# Designing a minibinder against an NTF2 family protein

The target is a nuclear transport factor 2 family protein from Actinomycetes.

Target sequence: MPIAMDPRPLTPGERAVINLILANEFPGAAELRTQVGFARVVAQWAADSASVDLEVLEGAPRSPAAAGVIPVDATVVDESGSLFGEILLWATDGYLSAIEYAWYGDEPPSALPDIGLISTEARA

Starting binder: MTVREQLEEALEEFLRDLGLEDFPEVREELRSRLERKLARGLPAEQIKRNFDHEKDSALRLAAQVAAQ

Folding the sequences together gives this model.
């Protein structure tokens, strides 16, 4: 169950990851890029989780094509270059709604990776 | 049975265990994830273990779909 918190701004790490993903081209990307400045973190997916729910404040444009996972693959490697996980950016009803850090190893990550460890590619 | 067929069986078992068999959007998202893991070279046994990491995503997507 999600752990609600007082809304907070995106951290620099969260903003960097979202911007990296949204730099890709796909339908509705421009509206989502504008939403970043309106986004607040409102819940963690679990205690100490790097996966969080987002709320976009009133005033940002809606992205009509955005629902579910944004169509950008974001692959994470560890410092040795070994495959570690992926980042999924979510939208609900046209607004950014979550950052998910999905890990492949045994231990859940407690922070988003440095963007130098992430490669992105828009899905076809 | 191919590796992909084994993973499809594991996906269906995972959905059944969560009561999410009737949510095609969840199935499609999780299938997309397993396909990416296969393409990236993860062994089948690791992909099967990773389903335990997908529970929160599956439930969140199901709730989102149900609210529409």
């Amino acid at each position: 169950m999600p752990i609600a918190m007082d809304p907070r701004p995106l951290t620099p790490g969260e903003r960097a990851v979202i911007n990296l993903i949204l730099a890709n081209e796909f339908p509705g990307a421009a509206e989502l890029r504008t939403q970043v400045g309106f986004a607040r973190v409102v819940a963690q997916w679990a205690a100490d989780s790097a996966s969080v729910d987002l709320e976009v404040l009133e005033g940002a444009p809606r992205s009509p094509a955005a629902a579910g996972v944004i169509p950008v693959d974001a692959t994470v490697v560890d410092e040795s270059g070994s495959l570690f996980g992926e980042i999924l950016l979510w939208a609900t009803d046209g607004y950014l709604s979550a950052i998910e850090y999905a890990w492949y190893g045994d231990e859940p990550p407690s922070a988003l990776p440095d963007i130098g460890l992430i490669s992105t590619e828009a899905r076809a | 049975m191919t590796v992909r067929e084994q993973l499809e069986e594991a996906l269906e078992e995972f959905l059944r265990d969560l009561g999410l068999e009737d949510f095609p959007e969840v199935r499609e998202e999780l299938r997309s994830r397993l396909e990416r893991k296969l393409a990236r070279g993860l062994p089948a046994e690791q992909i099967k273990r990773n389903f335990d990491h997908e529970k929160d995503s599956a439930l969140r997507l199901a709730a989102q779909v149900a609210a529409q």

All structures and binding effects here are computed, so however reasonable they look, none is a measurement.

## 1. Lys55Arg

Binder Lys55, on helix 3, has no lasting contact with the target. The swap to arginine is predicted to be neutral, so the starting design remains the current lead. Arginine finds no partner either, as might be expected when a similar side chain is placed outside the interface.

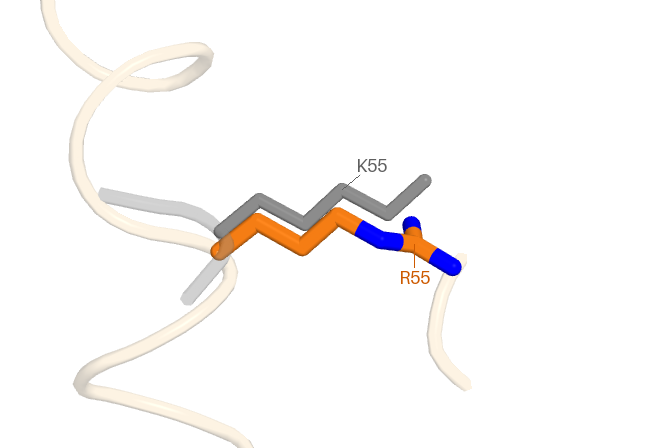
Lys55Arg, with the old side chain in gray and the new in orange; target residues, blue in close-ups, are too distant to appear here. These views use one predicted model apiece and draw its polar contacts as dashes; a bond that most other predictions lack is treated as absent in the text.

## 2. Lys37Arg

On helix 2, binder Lys37 rests against target Tyr104. The variant ranks level with the current lead and is set aside. Arg37 keeps that contact and adds a salt bridge to target Glu86, which may be worth little because binder Arg36 and Arg40 already pair with this carboxylate.

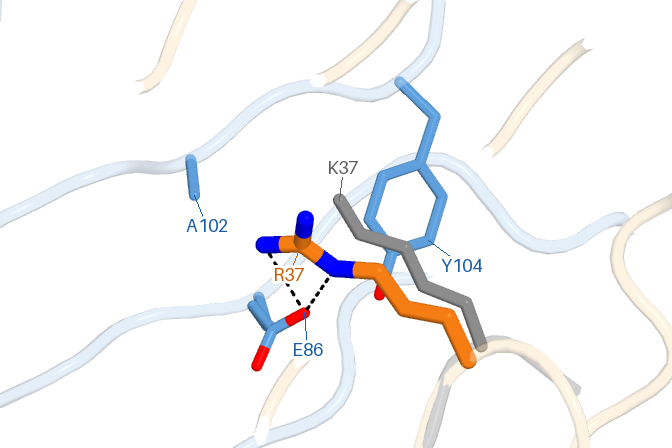
Lys37Arg beside target Glu86, Ala102 and Tyr104.

## 3. Gln46Leu

Binder Gln46, on helix 3, hydrogen-bonds to the backbone of target Tyr104. Leucine scores about the same, and the current lead stands. Leu46 loses the bond and only grazes Tyr104, suggesting that the bond contributes little.

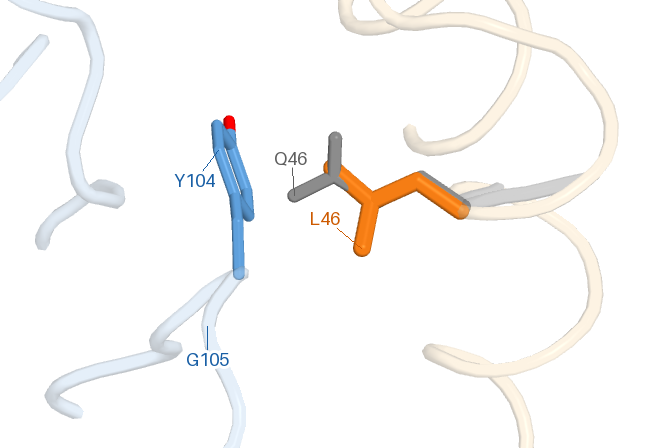
Gln46Leu near target Tyr104 and Gly105.

## 4. Asp56His

Asp56, on binder helix 3, lies against target Trp45. Histidine is predicted to stabilize the complex, and this variant becomes the current lead. His56 touches both Trp45 and target Pro2, and a ring probably suits these nonpolar neighbors better than a carboxylate does. A like-charge approach between binder Glu54 and target Glu100 also disappears, though it did so with Gln46Leu to no benefit.

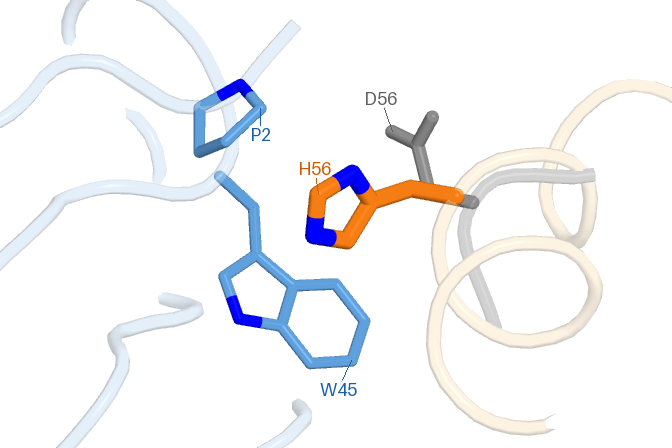
Asp56His with target Pro2 and Trp45.

## 5. Arg33Met

From helix 2, binder Arg33 leans on target Leu88 and forms a salt bridge with target Glu100. The methionine variant ranks far lower than the current lead. Met33 merely brushes target Val69 and Leu88, and neighboring contacts shift, with binder Arg36 losing its bridge to target Glu86. A long side chain without the charge seems insufficient on this acidic surface.

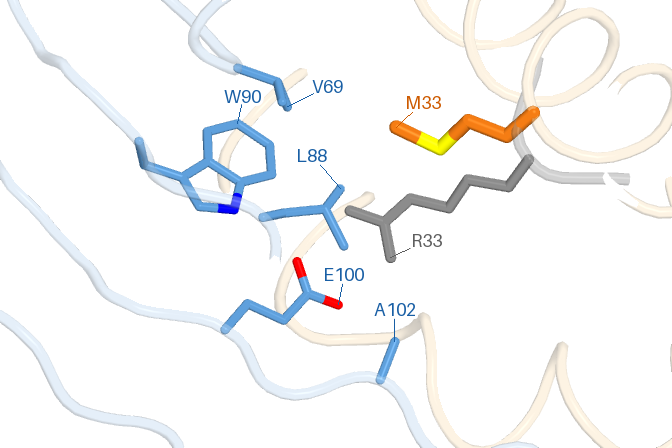
Arg33Met among target Val69, Leu88, Trp90 and Glu100.

## 6. Arg60Gly

Binder Arg60, on helix 3, lies along target Trp45, pairs with target Asp53 and hydrogen-bonds to the side chain and backbone of target Ser97. The swap is predicted to be deleterious. Glycine keeps none of these contacts, which likely explains the loss, and its flexibility may also loosen the helix.

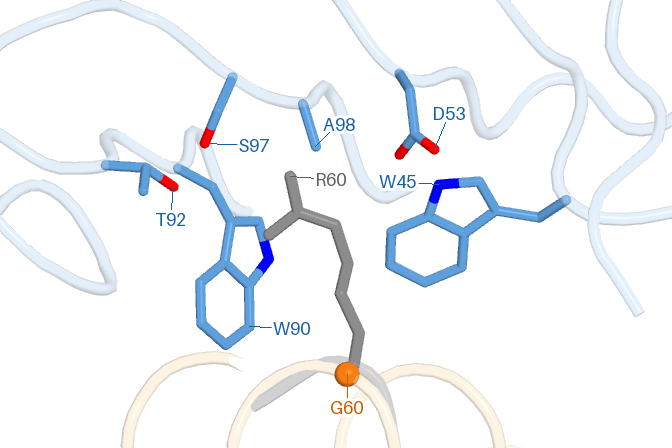
Arg60Gly facing target Trp45, Asp53 and Ser97.

## 7. Arg36Asn

Arg36, on binder helix 2, bridges to target Glu86 while sitting near the like charge of target Arg123. With asparagine, the design is expected to be a much weaker binder. Asn36 makes no persistent contact, binder Ser57 leaves target Trp45, and binder Glu54 again nears target Glu100. Arginine's reach and charge apparently outweigh any repulsion from Arg123.

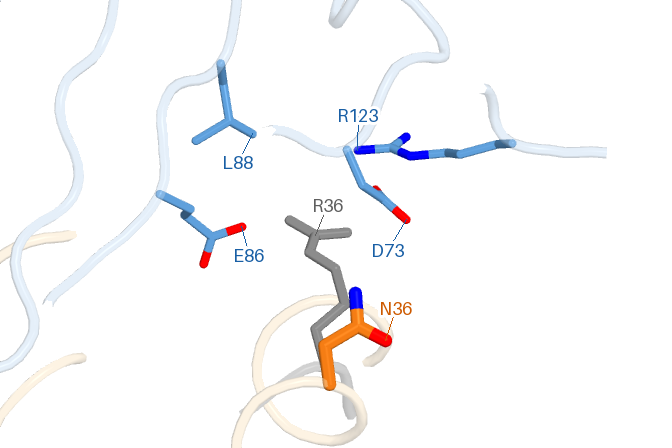
Arg36Asn with target Asp73, Glu86, Leu88 and Arg123.

## 8. Arg40Ile

Binder Arg40, on helix 2, engages the target through hydrogen bonds to Thr75 and Tyr104, packing against Thr75 and Leu83, and a salt bridge to Glu86. Isoleucine scores below the current lead. It nestles against Leu83 and Tyr104, but nonpolar contact seems unable to make up for the lost polar network.

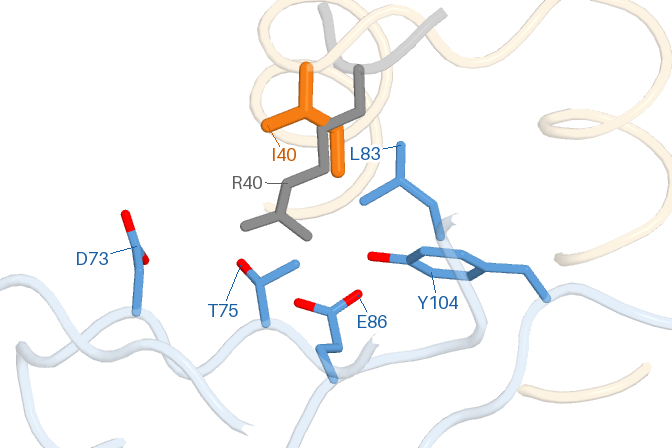
Arg40Ile among target Thr75, Leu83, Glu86 and Tyr104.

## 9. Gln46Tyr

Tyrosine replaces binder Gln46, which bonds to the backbone of target Tyr104. The swap is predicted to destabilize the complex severely. Tyr46 finds no stable partner, binder Asn50 comes away from Tyr104, and binder Glu54 approaches target Glu100. Since leucine gives up the same hydrogen bond harmlessly, the bulky ring is the likelier problem.

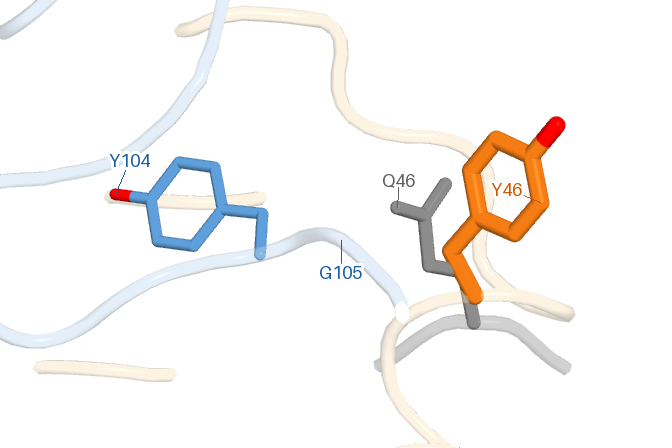
Gln46Tyr near target Tyr104 and Gly105.

## 10. Leu42Trp/Asn50Val

Binder Leu42, in the loop between helices 2 and 3, touches target Leu83 and Tyr104, while Asn50 on binder helix 3 also meets Tyr104. Together the swaps score far below the current lead. Trp42 contacts target Leu83 and Gly85 but not Tyr104, which Val50 still touches. Nearby contacts rearrange, with binder Lys37 leaving Tyr104 and replacing binder Arg36 at target Glu86. The large indole may disturb this region, but neither swap can be blamed separately.

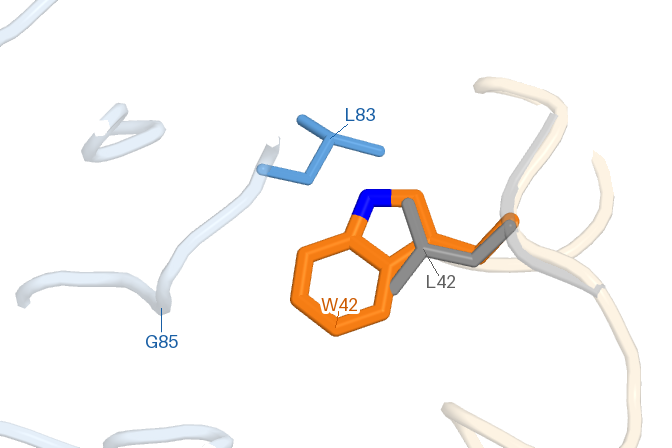
Leu42Trp with target Leu83 and Gly85, the old binder overlaid on the new pose.

## 11. His56Gly

Binder His56 sits against target Pro2 and Trp45. Glycine ranks lower, so histidine stays. Gly56 makes only glancing contact with Trp45, and both lost packing and a more flexible helix could contribute.

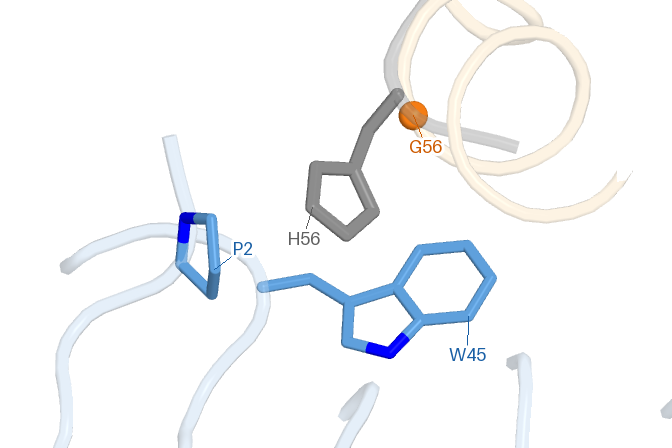
His56Gly beside target Pro2 and Trp45.

## 12. Arg40Phe

An aromatic ring replaces binder Arg40, which contacts target Thr75, Leu83, Glu86 and Tyr104. The variant is expected to be a weaker binder than the current lead. Phe40 retains only Leu83. As with isoleucine, the probable cost is the missing salt bridge and hydrogen bonds.

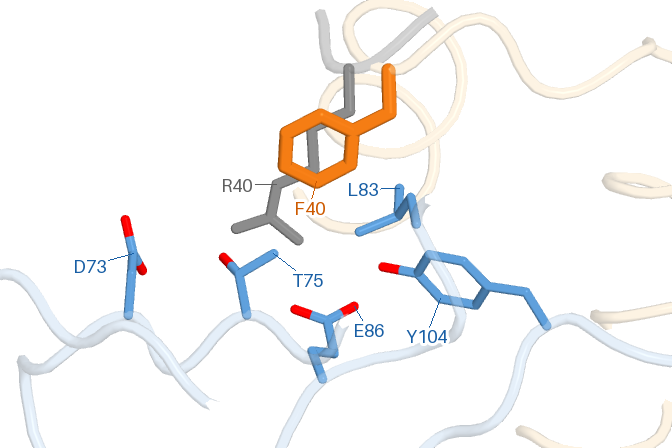
Arg40Phe among target Thr75, Leu83, Glu86 and Tyr104.

## 13. His53Asn

On helix 3, binder His53 presses against target Trp103 and hydrogen-bonds to its side chain and backbone. Asparagine is predicted to be beneficial and joins His56 in the current lead. Asn53 stays against Trp103 and bonds to the target backbone at Trp103 and Gly105, so the compact amide may fit this stretch better. Binder Asn50 also gains a bond to the Trp103 backbone, and binder Glu29 meets target Trp90. The gain comes even though binder His56 loses touch with target Pro2 and Trp45.

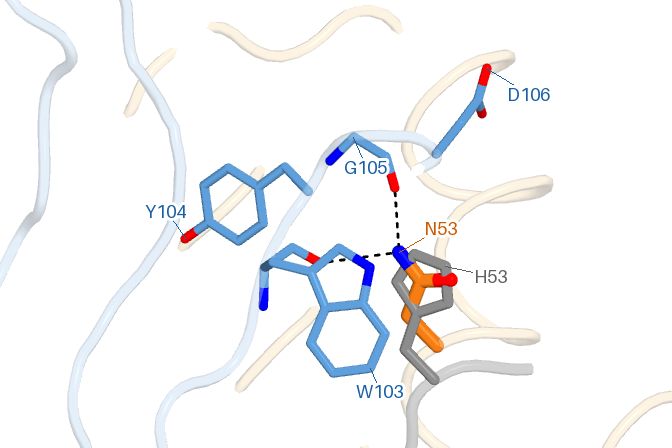
His53Asn along target Trp103, Tyr104, Gly105 and Asp106.

## 14. Lys37Gln/Gln64Leu

Binder Lys37 rests on target Tyr104, and Gln64, on binder helix 3, now only skims target Thr92. The variant ranks higher, and both swaps enter the current lead. Gln37 and Leu64 make much the same contacts as their predecessors. Elsewhere, binder Asn50 shifts its hydrogen bonding from the backbone of target Trp103 and Tyr104 to that of Gly105, and binder Arg60 regains a bond to target Ser97 that was lost with His53Asn. The contacts offer no clear explanation, and neither swap can be credited alone.

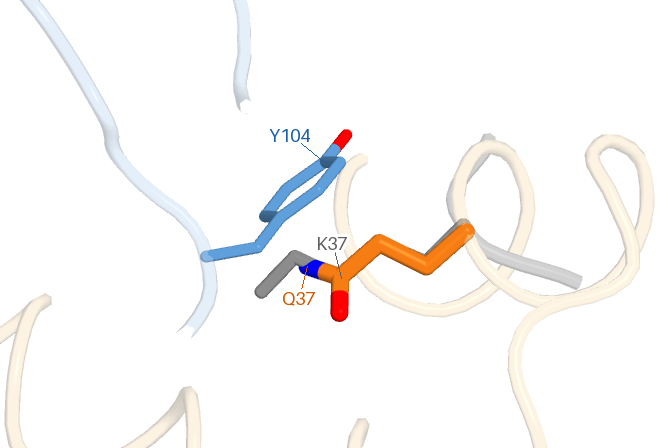
Lys37Gln beside target Tyr104.

## 15. Asp22Gly

Asp22 lies in a binder loop and does not consistently touch the target. Glycine leaves the ranking essentially unchanged and is not kept. It makes no lasting contact either, so the position probably matters little to the interface.

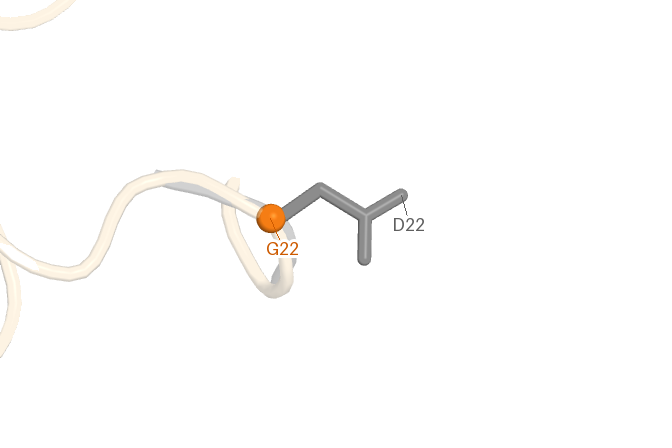
Asp22Gly, with no target residue near enough to show.

## 16. Gln46Ile

In the current lead, binder Gln46 only lightly touches target Tyr104 and Gly105. Isoleucine is predicted to destabilize the complex, so glutamine stays. Ile46 loses even those faint contacts. Given that leucine is tolerated in the starting design, isoleucine's branching next to the backbone may suit this helix poorly.

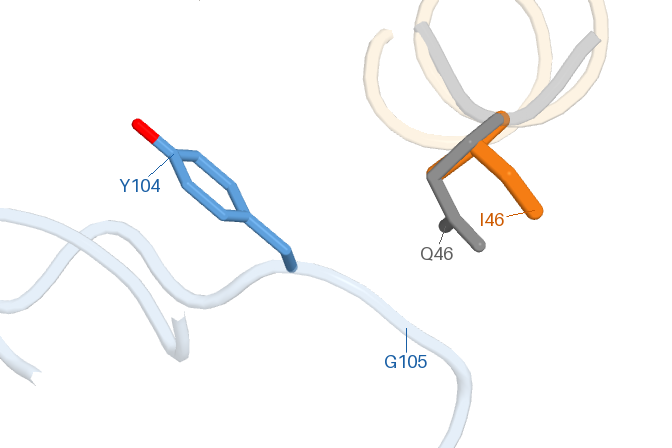
Gln46Ile near target Tyr104 and Gly105.

## The resulting design

The best design carries Lys37Gln/His53Asn/Asp56His/Gln64Leu. It ranks far higher than the start, and its interface is predicted with confidence.

Final sequence: MTVREQLEEALEEFLRDLGLEDFPEVREELRSRLERQLARGLPAEQIKRNFDNEKHSALRLAALVAAQ

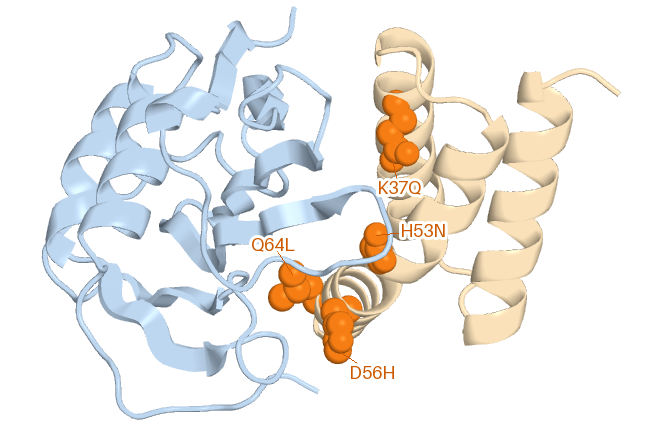
The final complex, with the target in pale blue, the binder in pale orange and the changed side chains as orange spheres.

## What this target wants

On binder helix 2, the predictions favor arginine at positions 33, 36 and 40. These long, positive side chains reach acidic residues on the target's strands: Glu100 for Arg33, and Glu86 for the other two. Every uncharged replacement tried scores lower, with the largest losses at 33 and 36.

On helix 3, they favor a small amide at 53, bonding to the backbone of target Trp103 and Gly105, and arginine at 60, spanning target Trp45, Asp53 and Ser97. Histidine is preferred to aspartate or glycine at 56, although its contacts do not persist in the final model. Binder Gln37, Leu42 and Asn50 surround target Tyr104, with the benefit of Gln37 seen only alongside binder Leu64.

The predictions argue against glycine at binder positions 56 and 60, tyrosine or isoleucine at 46, and the Leu42Trp/Asn50Val combination. They show no gain from an extra salt bridge at 37 or from the swaps outside the interface at 22 and 55.